The starting design was a 67-residue helical minibinder that laid its third helix and C-terminal tail against a nitroreductase from Coprococcus. Every structure and binding outcome described here was computed rather than measured.

Target sequence: MEFNKTIAARQSVRKFTEAQITDEQLKAILEAANAAPACMGQYDHLHLTVIQKPEILVQINAAFQKAVGDPNVQVTYGAPTVIYVSCKNEDEEIIKGCNAGVVMENMLLEAADLGLGAVYLFGVSQVLFANEEITKLLQIPEGFRTVSAIAVGTSADALQERTLGTDKISTTTL

Starting binder: QHYLIRELQELAEEVKVAPNSELREKYQILEELIEEVERERGELSEEEIIKAEQLINKIKYLIWQRN

Co-folded model of the target and the binder:
């Protein structure tokens, strides 16, 4: 896919089919994550947890439902794959946020390039932040904590190419 | 039920239908309610504390997952 079409196709997908992504698609997404410009090139300050087992996805939804007191919320949106991004606790909050951000956007764009749907689980990750049950379930390495996640799969609805523009972000050219 | 639980419940319903342009104001209201819950913690039952925490988490989710 031409890159400008990938940018236009990237959108928050919140309804997925049951179809799992292929191993080749997962590999491409992980390669995109590893290519992100991490601060100081310190990739050992990052950790990825790939979740493809349905029983673990059910447990993530259940932990969130408990945390918000709402049994009807489905925070994975039915996606068959979720990838958590974790950062070293010792890093400054701005470094954790920036590193997670560049890793997340690379994964979102790669998913769009592959014709997949994806969504940045930012609000979900902040509610479950440092949740002891989730930390153990995801096998987060000691000294790390979850920062963000991506849900990825086949979109249940057709993806529409967005019209790109420069008006959303105020810009000064010098 | 404590008035703070009602106020949190009302905020959660307001956030569900609020346009994105209003979400920062809703978040400021949430921050004020969080402070009030901490000040009133001794006046809340254990069940009310759990419910308040759940509602706070839900409102954060409803605001921050708008992306």
């Amino acid at each position: 896919m031409e890159f400008n079409k990938t940018i236009a196709a990237r959108q928050s997908v919140r309804k997925f089919t049951e179809a799992q992504i292929t191993d080749e698609q997962l590999k491409a997404i992980l390669e995109a994550a590893n290519a992100a410009p991490a601060c100081m090139g310190q990739y050992d300050h990052l950790h990825l947890t790939v979740i493809q087992k349905p029983e673990i996805l059910v447990q993530i939804n259940a932990a969130f439902q408990k945390a918000v007191g709402d049994p009807n919320v489905q925070v994975t949106y039915g996606a068959p794959t979720v990838i958590y991004v974790s950062c070293k606790n010792e890093d400054e909050e701005i470094i954790k946020g920036c590193n997670a951000g560049v890793v997340m956007e690379n994964m979102l764009l790669e998913a769009a390039d592959l014709g997949l749907g994806a969504v940045y689980l930012f609000g979900v990750s902040q509610v479950l932040f440092a949740n002891e049950e989730i930390t153990k379930l995801l096998q987060i390495p000691e000294g790390f904590r979850t920062v963000s996640a991506i849900a990825v799969g086949t979109s249940a609805d057709a993806l529409q190419e967005r019209t790109l523009g420069t008006d959303k972000i105020s810009t000064t050219t010098l | 039920q404590h008035y703070l639980i009602r106020e949190l419940q009302e905020l959660a319903e307001e956030v569900k239908v609020a346009p994105n342009s209003e979400l920062r104001e809703k978040y400021q209201i949430l921050e004020e309610l969080i402070e009030e819950v901490e000040r009133e913690r001794g006046e809340l039952s254990e069940e009310e504390i759990i419910k308040a925490e759940q509602l706070i988490n839900k409102i954060k989710y409803l605001i921050w997952q708008r992306n």

Binder residues Gln54, Asn57 and Lys58 followed the target from Lys66 to Asp70, where a helix gives way to a loop. The binder's Tyr61 met a hydrophobic patch around target Phe64, and its Trp64 rested on target Phe122 and Gln126. Beyond them, binder Gln65 and Asn67 formed hydrogen bonds around target Arg14 and Tyr120.

The first variant changed binder lysine 58 to tryptophan and tyrosine 61 to valine. The lysine had formed a salt bridge with target Asp70, while the tyrosine touched target Phe64, Val73 and Val124. Predicted binding went down sharply. Trp58 reached target Val68 and Val73, but the salt bridge was gone, and Val61, which lost target Val73, was probably too small for the patch.

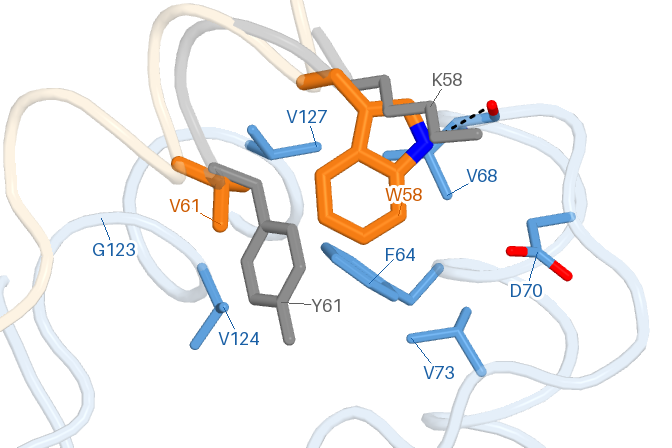
Tyrosine 61 to valine and lysine 58 to tryptophan near target Phe64, Asp70 and Val73, with old side chains gray, new ones orange and target residues blue. Throughout, dashed lines are the polar contacts of just the one model drawn; only those that persist from model to model count as bonds in the text.

Next came glutamate 53 to arginine, glutamine 54 to aspartate, tyrosine 61 to arginine and glutamine 65 to histidine. Both glutamines had hydrogen-bonded to target backbone, whereas the glutamate only grazed target Ala67. Modelled binding was far weaker than that of the starting design. No reliable pose emerged, although a charge on the hydrophobic patch was a plausible liability.

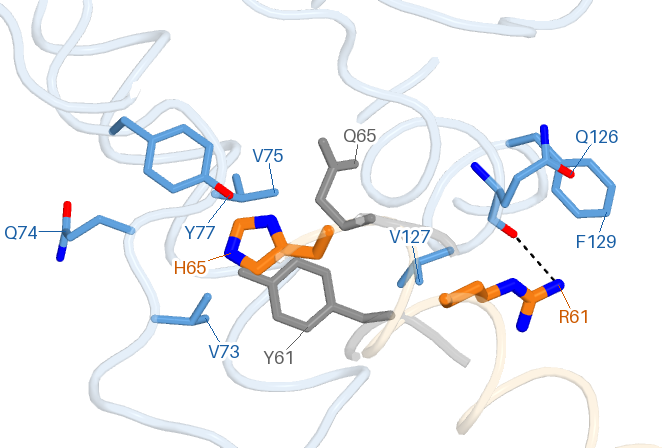
Glutamine 65 to histidine and tyrosine 61 to arginine, with target Val73, Val75 and Tyr77.

Another variant changed glutamine 54 to leucine and tyrosine 61 to phenylalanine. The glutamine had bonded to the backbone of target Lys66. With these mutations, predicted affinity fell. Phe61 kept the tyrosine's packing partners, and Leu54 lay along target Ala67 to Gly69 without the hydrogen bond. Losing either that bond or the tyrosine hydroxyl could have been responsible.

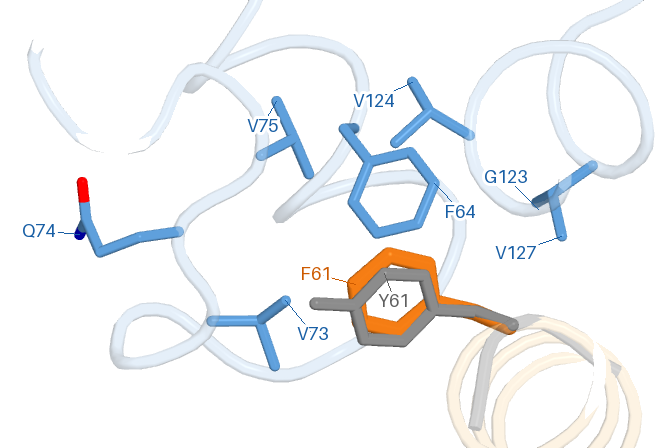
Tyrosine 61 to phenylalanine beside target Phe64, Val73 and Val124.

Glutamine 54 to leucine was then combined with glutamate 53 to histidine, lysine 60 to isoleucine and glutamine 65 to glutamate. Binder Glu53 and Lys60 had been peripheral, but Gln65 had bonded to the backbone of target Tyr120 and Phe122 to Val124. This binder was a much weaker predicted hit. Glu65 bonded to target Tyr77 instead, and giving up both glutamines' bonds to target backbone may have been costly.

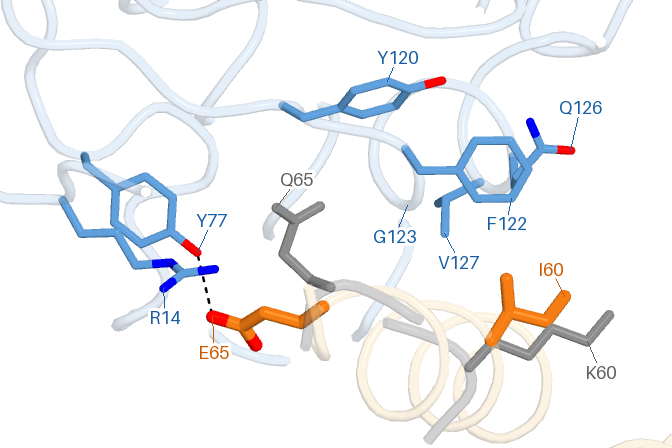
Glutamine 65 to glutamate and lysine 60 to isoleucine, with target Arg14, Tyr77 and Val127.

The next mutations were isoleucine 29 to glutamate, lysine 51 to arginine, lysine 58 to tyrosine and tyrosine 61 to tryptophan. The first two positions had lacked steady target contacts; the others held the salt bridge and the hydrophobic patch. Predicted binding went up, and all four mutations were carried forward in the best design so far.

Trp61 covered target Phe64, Val73 and now Val75, while Tyr58 lay against target Val68 and Val73 and hydrogen-bonded to Asp70. Arg51 merely brushed the target, Glu29 stayed clear, and binder Gln65 loosened its hold. The added aromatic surface probably suited these nonpolar residues, though no mutation was tested alone.

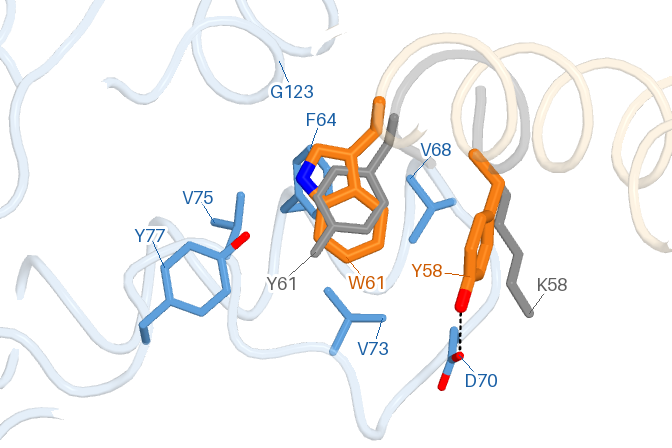
Tyrosine 61 to tryptophan and lysine 58 to tyrosine among target Phe64, Asp70, Val73 and Val75.

On this new background came glutamine 54 to glutamate, asparagine 57 to tryptophan, tryptophan 61 to serine and glutamine 65 to phenylalanine. Gln54 and Asn57 had bonded to the backbone of target Lys66 and Ala67, respectively. Computed binding was far weaker than that of the best design so far. The pose was uncertain, but serine could hardly have replaced the tryptophan's packing.

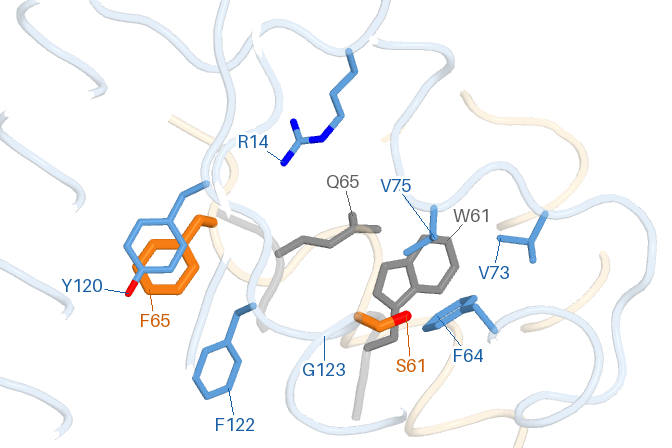
Tryptophan 61 to serine and glutamine 65 to phenylalanine, with target Arg14, Phe64 and Phe122.

Asparagine 57 to glutamate was paired with arginine 66 to glutamate. The asparagine had held target Ala67, Val68 and Val127, and the arginine's backbone had bonded to target Ser12 and Arg14. Predicted affinity fell steeply. Glu57 made only glancing contact, and Glu66 lost the bond to target Ser12. Unlike an amide, a carboxylate cannot donate a hydrogen bond to a backbone carbonyl, which may explain part of the loss.

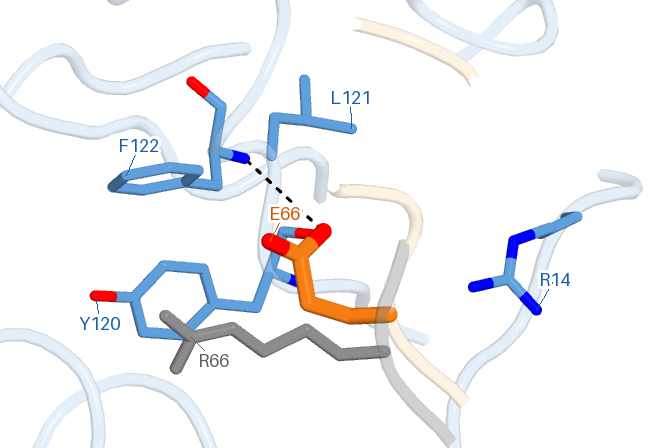
Arginine 66 to glutamate near target Arg14 and Tyr120.

Another pair was arginine 51 to histidine and tryptophan 64 to tyrosine. The arginine had skimmed target Val68 and Gly69, while the tryptophan covered target Phe122, Gly123 and Gln126. The result was a far weaker predicted binder. It could not be placed reliably, so poorer coverage by the smaller ring remained a conjecture.

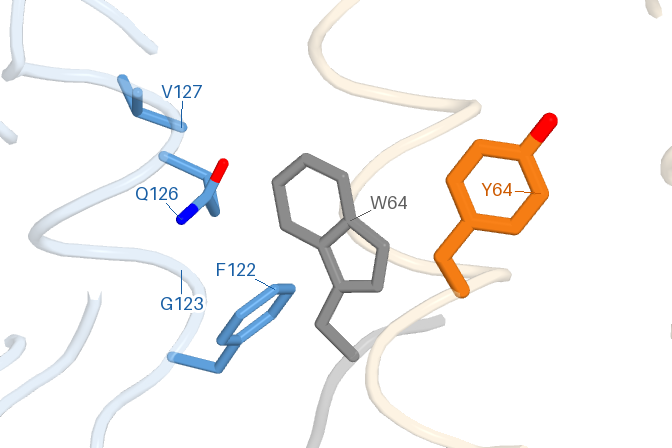
Tryptophan 64 to tyrosine, laid onto the earlier design's pose, with target Phe122 and Gln126.

Tyrosine 58 to lysine and tryptophan 61 to phenylalanine altered both rings touching target Val73. Modelled binding went down markedly. Lys58 recovered the salt bridge to target Asp70 but missed Val73, and Phe61 fell short of target Val75. The charge pair apparently could not make up for the lost packing.

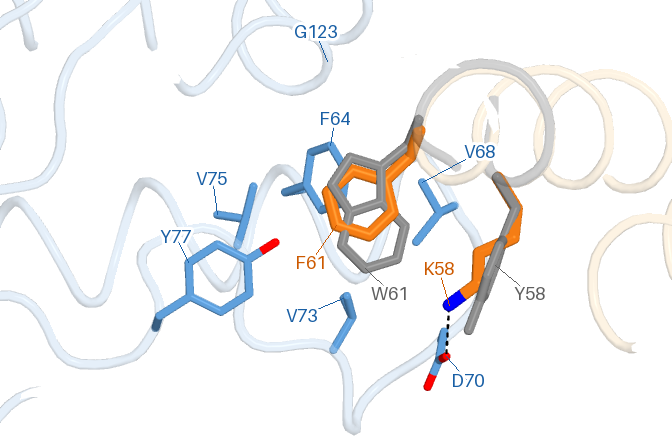
Tryptophan 61 to phenylalanine and tyrosine 58 to lysine, with target Asp70, Val73 and Val75.

Glutamine 54 to tryptophan and asparagine 67 to glutamine changed opposite ends of the interface. Gln54 had bonded to target Lys66, and the Asn67 backbone to target Arg10 and Ser12. Predicted binding was much weaker than that of the best design so far. With no dependable pose, the contacts offered no explanation.

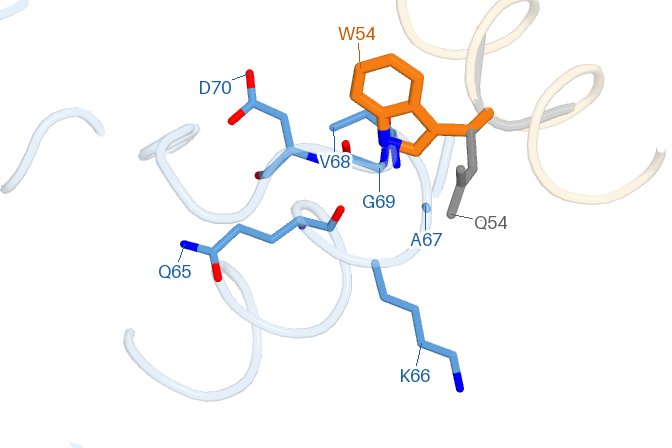
Glutamine 54 to tryptophan, laid onto the earlier design's pose, with target Lys66, Val68 and Gly69.

Glutamine 54 to methionine and tryptophan 61 to leucine replaced the partners of target Lys66 and Phe64, respectively. Computed affinity dropped greatly. The binding geometry was unresolved, but the result suggested that hydrophobicity alone could not substitute for both the amide and the broad ring.

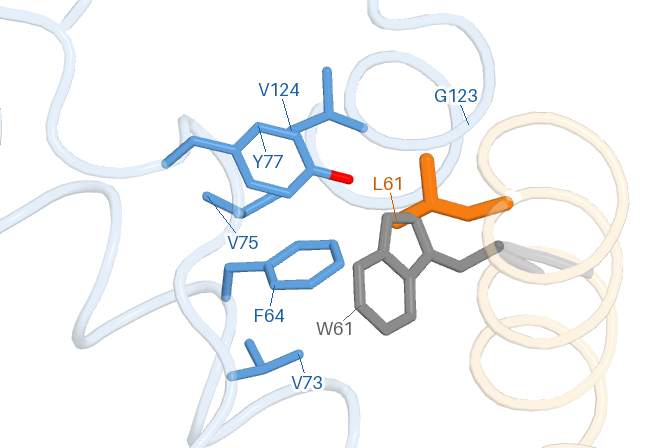
Tryptophan 61 to leucine, with target Phe64, Val73 and Val75.

A further variant carried leucine 30 to valine, serine 45 to threonine, tyrosine 58 to lysine and glutamine 65 to aspartate. Of the old residues, only the tyrosine had firm contacts, with target Val68, Asp70 and Val73. This binder was a weaker predicted hit. Asp65 bonded to target Arg14 and Gly123, but binder Arg66 lost its contacts and Lys58 packed less extensively than tyrosine, perhaps outweighing that gain.

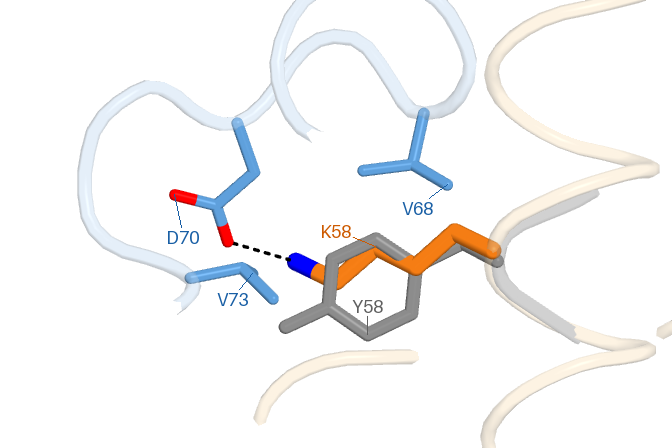
Tyrosine 58 to lysine beside target Val68, Asp70 and Val73.

Lysine 16 to glutamate, away from the interface, accompanied three reversions along the target's Phe64 to Val75 surface: arginine 51 to lysine, tyrosine 58 to lysine and tryptophan 61 to tyrosine. Predicted binding went down sharply. Lys58 again paired with target Asp70, but Tyr61 missed target Val75, supporting the inference that tryptophan's reach mattered.

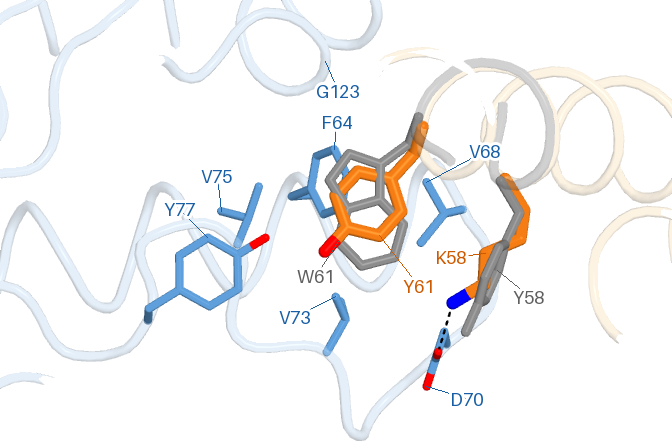
Tryptophan 61 to tyrosine and tyrosine 58 to lysine, with target Phe64, Asp70 and Val75.

Glutamate 7 to lysine and tryptophan 61 to lysine followed. The glutamate had no steady partner on the target, whereas the tryptophan occupied the hydrophobic patch. Modelled binding was far weaker than that of the best design so far. No trustworthy pose was found, possibly because burying a charge among nonpolar side chains is expensive.

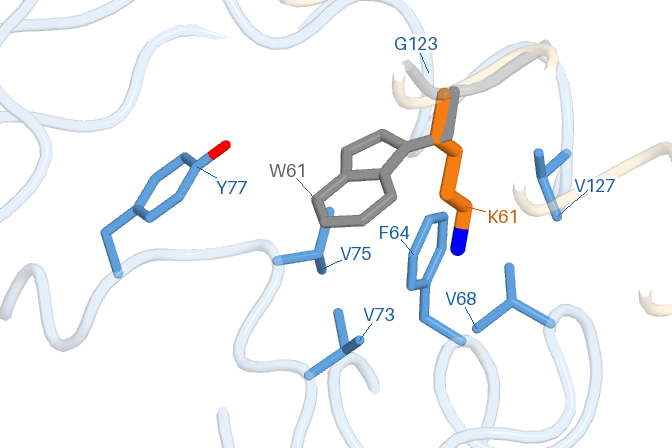
Tryptophan 61 to lysine, laid onto the earlier design's pose, with target Phe64, Val73 and Val75.

Glutamine 1 to methionine, isoleucine 5 to valine and leucine 44 to methionine, all outside the interface, joined tyrosine 58 to lysine beside target Asp70. Predicted affinity fell. Lys58 formed its salt bridge without reaching target Val73, and binder Glu22 came near the like charge of target Asp70. The decline was smaller than when Trp61 had been replaced as well, suggesting that both rings contributed.

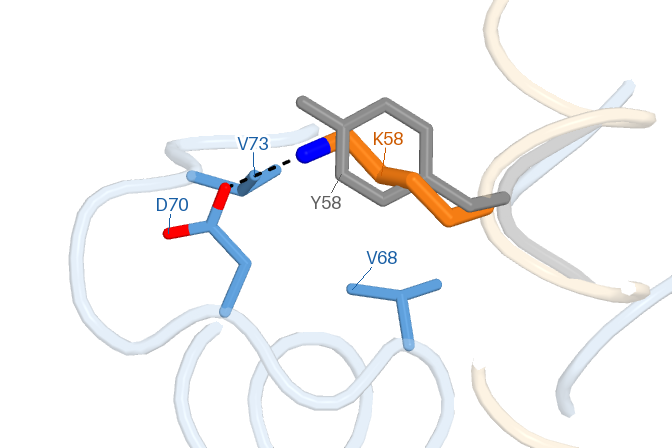
Tyrosine 58 to lysine, with target Val68, Asp70 and Val73.

Glutamate 29 to isoleucine and leucine 44 to phenylalanine changed two residues with no steady target contact. The variant was a much weaker predicted binder. Neither new residue engaged the target, yet binder Tyr58 lost target Val73, and binder Arg66 lost its bonds to target Ser12 and Arg14. Direct contacts did not explain this; the binder's helices may have shifted.

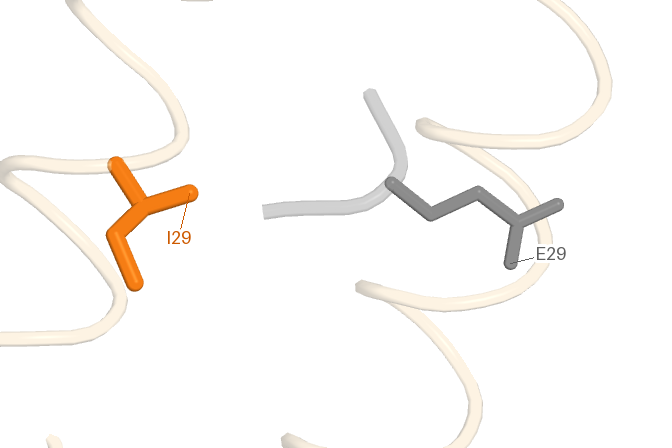
Glutamate 29 to isoleucine, with the old binder laid onto the new pose and no target residue close enough to draw.

Isoleucine 50 to glutamate was combined with glutamine 65 to aspartate. The isoleucine had no lasting target contact, and the glutamine only grazed target Arg14 and Tyr77. Predicted binding went up, and both mutations were kept.

Asp65 bonded to the backbone of target Phe122 and Gly123 and, through its own backbone, to target Arg14. Binder Asn67 gained bonds to target Ser12, Arg14 and Tyr120, although binder Tyr58 retained only target Val68. The short carboxylate probably suited the start of this target helix, where backbone NH groups are typically exposed. Glu50 made no steady contact, but its contribution could not be excluded.

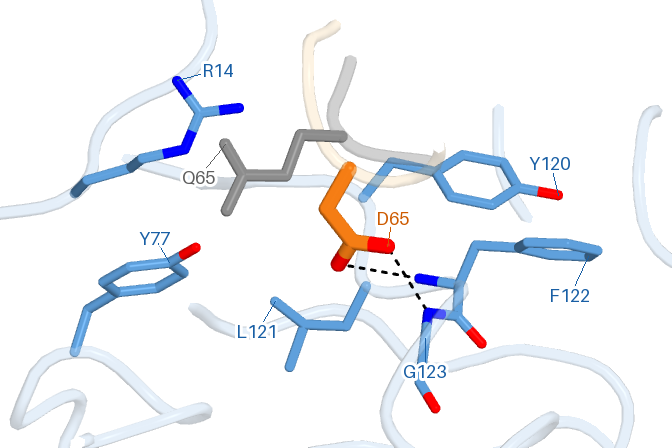
Glutamine 65 to aspartate among target Arg14, Phe122 and Gly123.

This variant was the best overall, with stronger predicted binding than the start. It carried Glu29, Glu50, Arg51, Tyr58, Trp61 and Asp65.

Final binder: QHYLIRELQELAEEVKVAPNSELREKYQELEELIEEVERERGELSEEEIERAEQLINYIKWLIWDRN

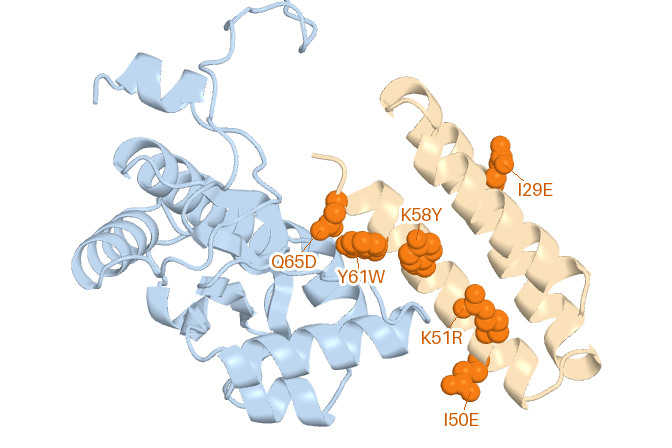
The final complex, with the target pale blue, the binder pale orange and side chains that differ from the start as orange spheres.

For this target, the predictions favored a helix with an aromatic center and hydrogen-bonding ends. The center comprised Trp61 on target Phe64, Val73 and Val75, Tyr58 on target Val68, and Trp64 on target Phe122 and Gln126. At one end, the amides of Gln54 and Asn57 held the backbone of target Lys66 and Ala67. At the other, the short polar residues Asp65 and Asn67 engaged the target around Phe122 and Arg14.

The predictions disfavored variants with smaller or charged residues at binder position 61, lysine in place of Tyr58, or replacements for Gln54, Asn57 or Trp64, and even changes outside the interface could be costly. Because mutations always came in groups, each preference remains an inference.